Scientist: What is the target, and how does the starting design sit on it?

Colleague: The target is the IIA component of a glucose-family sugar uptake system (PTS) from Selenomonas, perhaps one domain of it. The binder is a 63-residue minibinder. The structures are models, and every verdict on binding comes from a computed estimate of the interface, not a measurement.

Target sequence: MQVIVGLSVPQVRGYFDALLKGESIAPGEGEDTSAKTAAAVDLSMKLDACISGQLIDMSEVKDDMFSQKMMGDGVAIEPTGDTVVAPADAEVTMVMEESLHAIGLRFANGAELLIHIGIDTVKLNGRGFQLLTTQGAHVKQGEPLIRFDPQVIRDAGYQTTVIMAVTNSADYPQMKKKPDQTVAASETPVLTF

Starting design: RRRRLSRSRRERRRRVIARMLLRGYRRIFEYRRENGILSEEAVDEALARFIEHHADFFQELFR

Structure prediction before any mutation:
């Protein structure tokens, strides 16, 4: 219980409690004036596997914070590949420029996706990862985003599980998750809206 | 010689992270409430695990 790195739980709790009282948590709040909101397009929006491997449901991830959907509902992939690609045309909204293990995307229907490579891999401090894109870029389906060395992750004793979490999944109750199966990057749909 | 764009990108990243983590913070209460009465101590324990698992996101938010 003593691994709170430079942050106290009461401070974090106070921050979020104040934020909930004082501000709206709308996409693009503050500075984003792009009113080009995507209509919810159920039949035409799909996300392909971001990496080849074995597709599993979010509930099957061996990490409580993901499996309890704290970062949203979605799927995960036990990878056989080493390169994360864009699951559909997207804007890159977030990259972790030092740890390199995670990237945020936003799609035409407004869905926001966190792709998180491995479990506890933030502790590698970017070792074994290579960022192939930049924050703010518009990327096409299948475009490489992050390359990583799975052996570096395994040698550190961490899982290589790649998480695809829709962080605003509560706004998409009709999102469908494909069943467990072997998937190929940029070829096999895994989520539909 | 530092680019102004990199500071603007950092600010945008913090906003995305804040929104994402706030949703997770709310999820802690919703999940715990659905499964029983939450004490302040139980919520603090869940939040501590959440912070530990996403330490770089929290560090970026409060840096």
């Amino acid at each position: 219980m003593q691994v709170i790195v430079g942050l106290s739980v009461p401070q974090v709790r106070g921050y979020f409690d104040a934020l909930l009282k004082g501000e709206s948590i709308a996409p693009g709040e503050g500075e984003d004036t792009s009113a080009k909101t995507a209509a919810a397009v159920d039949l035409s929006m799909k996300l392909d596997a971001c990496i080849s491997g074995q597709l599993i449901d979010m509930s099957e991830v061996k990490d409580d914070m993901f499996s309890q959907k704290m970062m949203g509902d979605g799927v995960a992939i036990e990878p056989t590949g080493d390169t994360v690609v864009a699951p559909a045309d997207a804007e890159v909204t977030m990259v972790m420029e030092e740890s390199l293990h995670a990237i945020g995307l936003r799609f035409a229907n407004g869905a926001e996706l966190l792709i998180h490579i491995g479990i506890d891999t933030v502790k590698l401090n970017g070792r074994g990862f290579q960022l192939l894109t930049t924050q703010g870029a518009h990327v096409k389906q299948g475009e490489p985003l992050i390359r990583f060395d799975p052996q570096v992750i395994r040698d550190a004793g961490y899982q290589t599980t790649v998480i695809m979490a829709v962080t605003n999944s509560a706004d998409y109750p009709q999102m469908k998750k494909k069943p467990d199966q072997t998937v190929a990057a940029s070829e096999t749909p895994v989520l539909t809206f | 010689r530092r680019r102004r764009l990199s500071r603007s990108r950092r600010e945008r990243r913090r906003r995305v992270i804040a929104r994402m983590l706030l949703r997770g913070y709310r999820r802690i209460f919703e999940y715990r409430r659905e499964n029983g009465i939450l004490s302040e101590e139980a919520v603090d324990e869940a939040l501590a695990r959440f912070i530990e698992h996403h330490a770089d996101f929290f560090q970026e938010l409060f840096r």

The binder is three helices. Helix 1 lays M20, L21, L22 and Y25 over greasy target residues such as F16, L20 and M71. Helices 2 and 3 add L47, F50, I51, F57 and F58, which meet target V12, M65 and M71 among others. Charges pair around them: binder R13 with target E97, binder R19 and R23 with target E112, and binder E40 and D44 with target R13.

Scientist: The first design has four swaps: R to K at position 12, R to M at 23, E to R at 52 and R to A at 63. What do the old residues do?

Colleague: In helix 1, R23 pairs with target E112 and packs on target N168, while R12 just grazes target Q135. At the tail, R63 pairs with target E98. E52, in helix 2, has no steady contact. The design underperforms the starting one in silico by a wide margin, so the start remains the running best. M23 only brushes residues such as target M70 and M71, A63 reaches nothing, and the whole pose shifts. Losing two charge pairs probably hurts, but the swaps can't be separated.

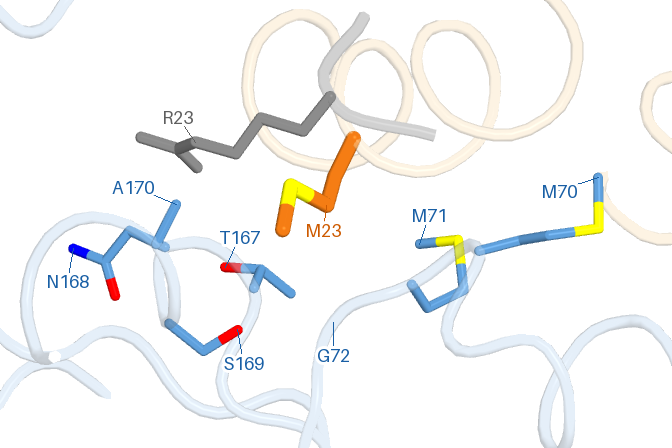
R to M at position 23, near target M70, M71, T167 and N168; the old side chain is gray, the new one orange and the target blue. In every panel, a dashed line is a polar contact in that particular model; only those that persist from model to model count as bonds in the text.

Scientist: Next, R to Q at position 13, L to A at 22, V to Q at 43 and F to W at 50, all together?

Colleague: R13 packs on target M94 and pairs with target E97. L22 packs on target F16, L19 and L20, V43 grazes target R13, and F50 covers target M65, M70 and M71. The prediction is level with the running best, which stays. Q13 keeps M94, adds target Q135 and hydrogen-bonds to the backbone of target V95. A22 keeps only F16, W50 only M65, and Q43 touches nothing steadily. Q13's new polar contacts may offset some of what is lost.

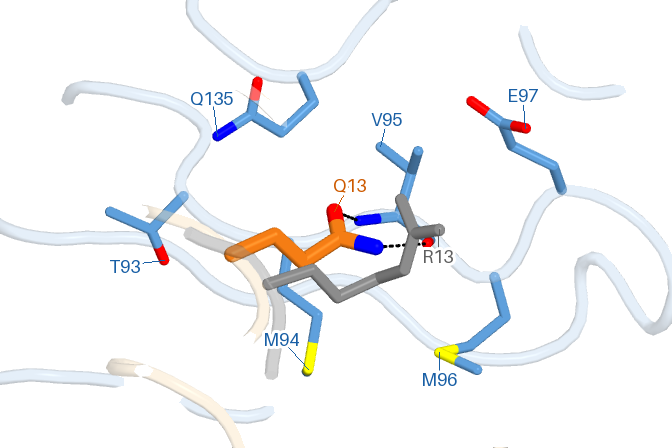
R to Q at position 13, with target M94, V95, E97 and Q135.

Scientist: And R to Q at position 13 by itself?

Colleague: The old R13 contacts are the same: target M94 and the charge pair with target E97. This time there is a large predicted loss, and the running best is unchanged. The model gives no pose worth trusting, so there are no new contacts to read. They can't explain why a swap that passes in company fails alone.

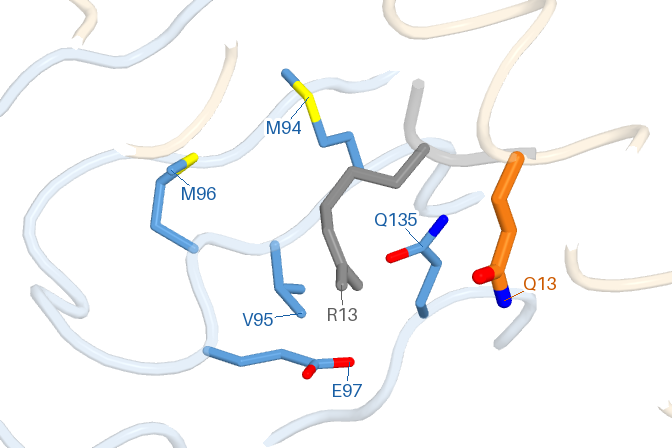
R to Q at position 13 as a single swap, with target M94, V95, E97 and Q135.

Scientist: What about A to L at position 46, in helix 2?

Colleague: A46 has no steady contact with the target. The swap brings a clear predicted gain and becomes the running best. Yet L46 only grazes target M65. A larger greasy side chain may suit that neighbor, but so light a touch doesn't fully explain the gain.

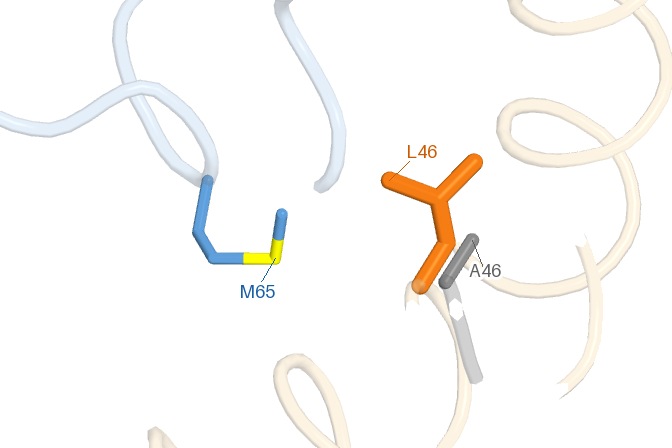
A to L at position 46, with target M65.

Scientist: Now R to N at position 27, in helix 1. What is at stake?

Colleague: R27's side chain hydrogen-bonds to the backbone of target Q68, and it packs on target K69 and M70. With N there, the design is expected to be a weaker binder, by a plain margin, and is dropped. N27 bonds to the backbones of target K69 and M70 but packs only on M70, and binder F50 loses its own contact with M70. The shorter side chain probably covers less of the target.

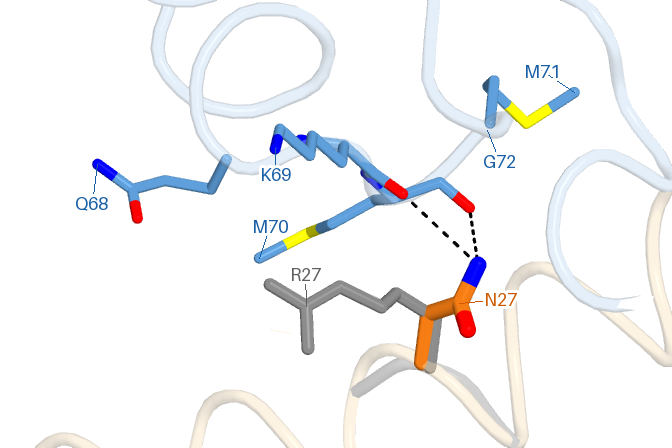
R to N at position 27, with target Q68, K69 and M70.

Scientist: Three swaps next: I to M at position 51, H to Y at 53 and F to Y at 57.

Colleague: I51 packs on target V9 and V12. H53 hydrogen-bonds to target D63 and packs on target M65. F57, in helix 3, fills a greasy area of target M94, M96, A102 and L114. The design falls far behind the running best in the predictions and isn't kept. M51 reaches more, adding target I4 and L7, and Y53 bonds to both D63 and D120. But Y57 holds only M94 and M96. Its added polar group may sit badly among greasy neighbors, though the other two swaps aren't cleared.

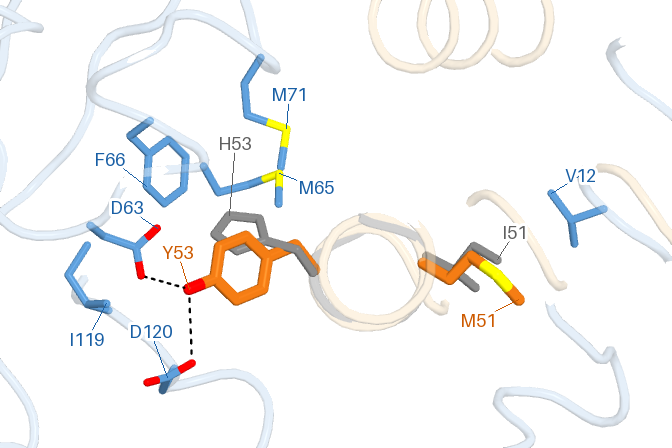
H to Y at position 53 and I to M at 51, with the old binder laid onto the new pose, near target V12, D63, M65 and D120.

Scientist: Then R to Q at position 9, H to F at 54 and A to S at 55?

Colleague: R9 pairs with target E97, and its backbone hydrogen-bonds to target Q135. H54, in a loop, packs on target F66 and M71, and A55 has no steady contact. The trio outperforms the running best in silico, plainly, and replaces it. Q9 gives up the charge pair but keeps the backbone bond. F54 packs on the same two residues, and S55 grazes target V122. F is greasier than H, which probably suits F66 and M71, but the gain belongs to the set.

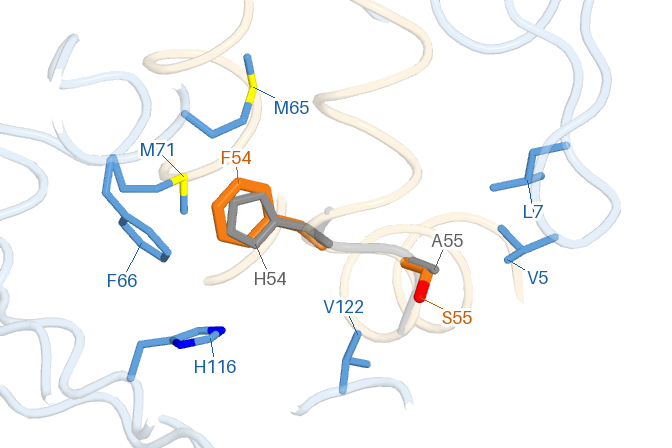
H to F at position 54 and A to S at 55, near target F66, M71 and V122.

Scientist: Four more on top of that: R to Q at position 1, R to V at 3, L to A at 22 and H to K at 53.

Colleague: R1 touches nothing steadily, and R3 grazes target E97. L22 packs on target F16 and L20, and H53 hydrogen-bonds to target D63. Another plain predicted gain follows, and this design is the new running best. Q1 packs on target Q130 and L131 and bonds to the backbone of L131. V3 packs on target E97 and L131, while A22 keeps only F16. K53 forms salt bridges with target D63 and D120. A positive side chain beside two acids likely helps, though no swap is isolated.

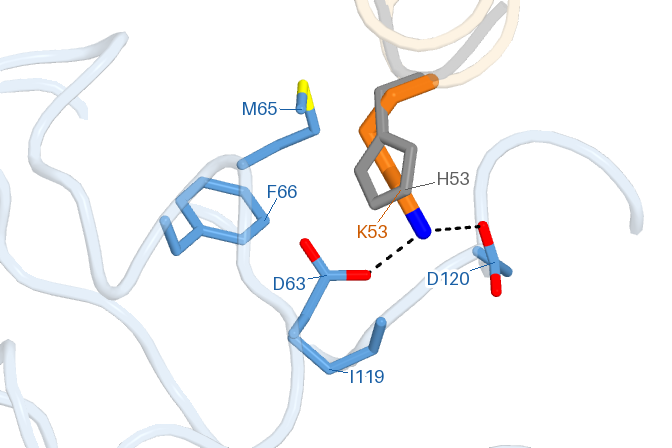
H to K at position 53, with target D63, M65 and D120.

Scientist: Now F to Q at position 54, F to G at 58 and R to N at 63?

Colleague: F54 packs on target F66 and M71, F58 on target L7, V12 and F16, and R63 grazes target E97. The predicted loss is large, so the running best holds. Q54 keeps only M71, G58 and N63 touch nothing steadily, and the pose shifts enough for Q1 to lose target Q130 and L131. Losing greasy bulk at two positions is the likely cause, without saying which matters more.

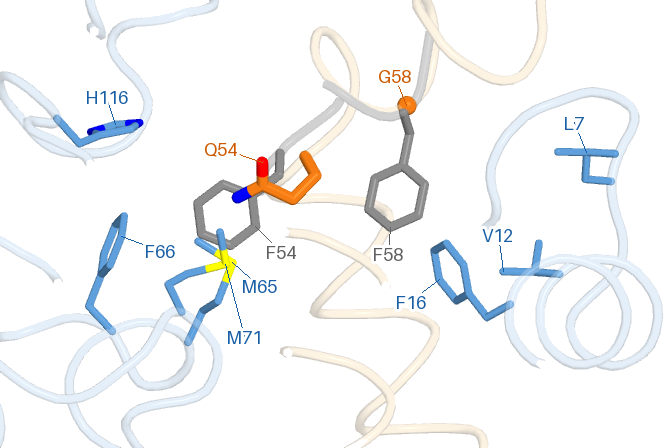
F to Q at position 54 and F to G at 58, near target L7, V12, F16, F66 and M71.

Scientist: Position 13 again, R to Q, this time with A to R at 18 and G to A at 24.

Colleague: R13 now packs on target M94 and E97, pairs with E97 and bonds to the backbone of target V95. A18 grazes target Y15, F16 and L19, and G24 grazes target M70. No real change is predicted, and the running best stays. Q13 keeps M94 and the V95 bond and gains target Q135, and R18 packs on L19. A24 still only grazes. Against that, binder L5 and Q9 lose contacts with Q135. The gains and losses may simply balance.

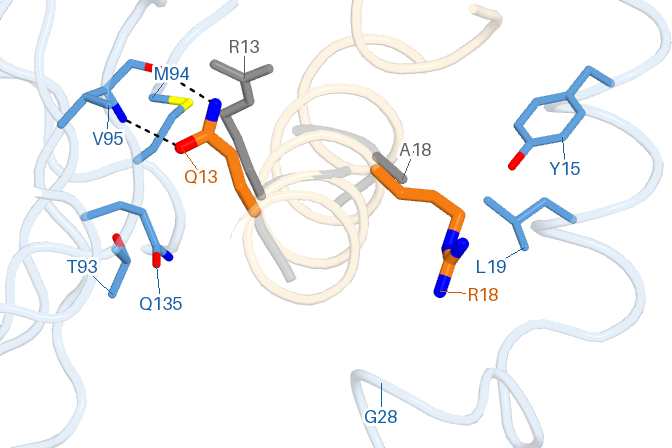
R to Q at position 13 and A to R at 18, near target L19, M94, V95 and Q135.

Scientist: The same R to Q at 13 and G to A at 24, now with E to D at 52 and Q to E at 59?

Colleague: R13 and G24 start from the contacts just described. E52 grazes target I4 and K123, and Q59 packs on target V5. Again the prediction is a tie, and nothing is carried forward. Q13 again trades E97 for Q135, and A24 still only grazes. D52 forms a salt bridge with K123, but E59 merely grazes I4, and binder L47 and F50 each lose a contact. The new charge pair may offset the lost packing.

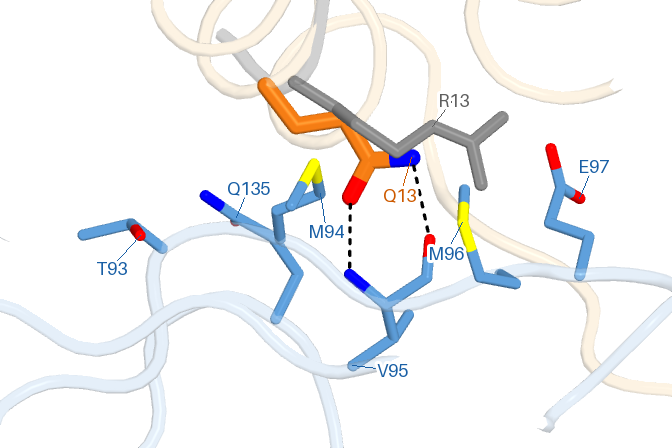
R to Q at position 13, with target M94, V95, E97 and Q135.

Scientist: What about E to R at position 34, near the end of helix 1?

Colleague: E34 has no steady contact with the target. Reversing its charge leaves the predicted binding where it was, and the running best stands. R34 touches nothing either, though R27's hydrogen bonds move from the backbone of target Q68 to those of M70 and T167. A side chain that doesn't reach the target probably has little direct say.

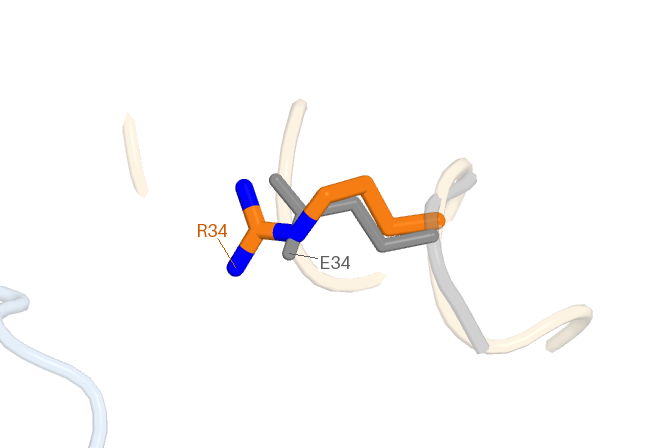
E to R at position 34, with no target residue close enough to be drawn.

Scientist: Four together: R to F at position 13, Y to F at 25, Y to Q at 31 and F to I at 54.

Colleague: R13 holds target M94, V95 and E97. Y25 packs on target F16 and L20 and hydrogen-bonds to target D17. Y31 packs on target Q68 and M70, and F54 on target F66 and M71. This design is expected to be a much weaker binder, and it is set aside. Its pose can't be trusted, so no new contacts can be described. F13 has no charge to pair with E97, which may contribute, but the blame can't be divided.

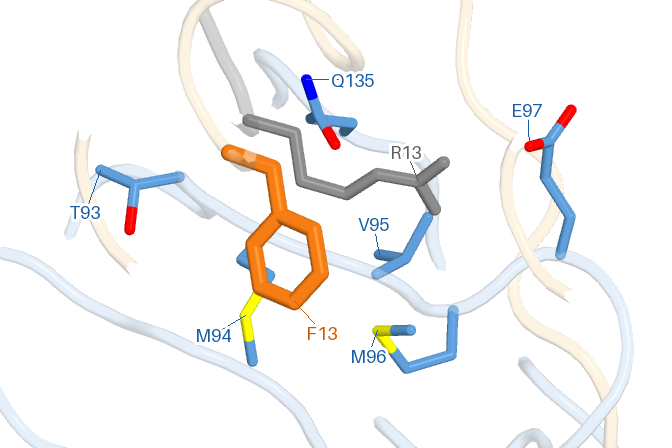
R to F at position 13, with the variant laid onto the earlier design's pose, near target M94, V95 and E97.

Scientist: And R to N at position 27 again, with A to R at 18 and G to A at 24?

Colleague: R27 still bonds to the backbone of target Q68 and packs on target K69 and M70, while A18 and G24 only graze. In silico it matches the running best, without replacing it. N27 bonds to the backbones of K69 and M70, R18 packs on target L19, and A24 grazes M70 and M71. Binder L47, F50 and K53 each lose some packing. R18's added contact may make up for the shorter N27.

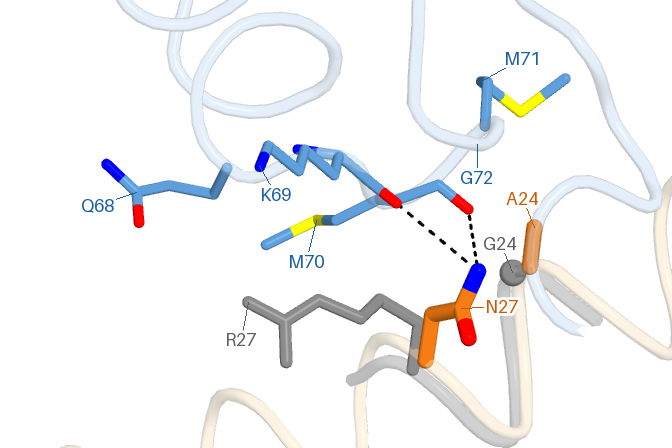
R to N at position 27 and G to A at 24, near target Q68, K69, M70 and M71.

Scientist: Next, G to A at position 24, V to Q at 43 and F to W at 50?

Colleague: G24 grazes target M70, V43 grazes target R13, and F50 packs on target M65, M70 and M71. The predictions show no meaningful difference, so the running best is kept. W50 packs on target F16 and M65 but leaves M70 and M71. A24 still only grazes, and Q43 has no steady contact. Binder R26 gains a salt bridge with target E23. W is also large and aromatic, which may be why the trade is even.

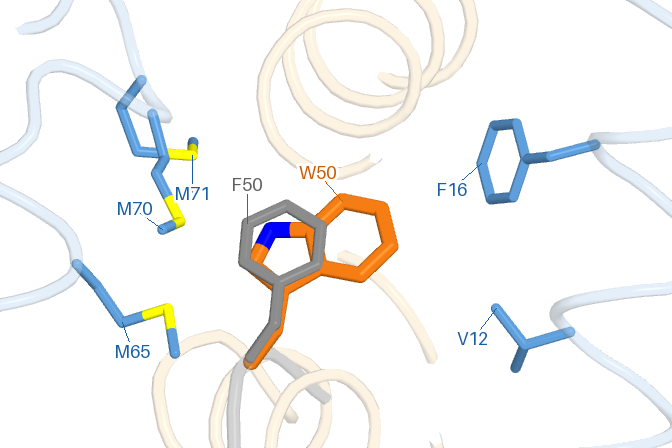
F to W at position 50, with target F16, M65, M70 and M71.

Scientist: So which design comes out on top?

Colleague: The one that carries L46, then Q9, F54 and S55, then Q1, V3, A22 and K53. It is expected to be a far stronger binder than the starting design, though whether it binds at all is unknown.

Final design: QRVRLSRSQRERRRRVIARMLARGYRRIFEYRRENGILSEEAVDELLARFIEKFSDFFQELFR

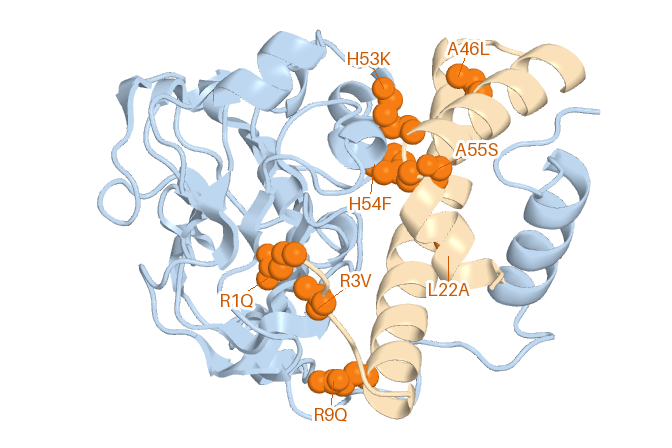
The whole final complex, target pale blue and binder pale orange, with side chains that differ from the start as orange spheres.

Scientist: What does this target want from a binder?

Colleague: The predictions favor large greasy side chains at the center. F57 and F58 fill that role, and F54 covers target F66 and M71. Y at 57, G at 58, and Q or I at 54 appear only in designs that fall far behind, always alongside other swaps. Position 50 accepts F or W, and position 22 tolerates a small A. L at 46 is the one gain that a single swap isolates.

Around that core, they favor charges opposite the target's own. K53 faces target D63 and D120, R19 and R23 face E112, and E40 and D44 face R13. R13 beside target E97 is the safer choice, but not a strict rule: Q there fails alone yet holds level in three combinations. R27 is similar, since N costs binding alone but not in company.

At the start of the chain, Q1 and V3 add contacts with target L131 as part of a winning set. What to avoid, on this evidence, is polar or missing bulk against the greasy center, and giving up the charges that face target E97 and E112 without something in return.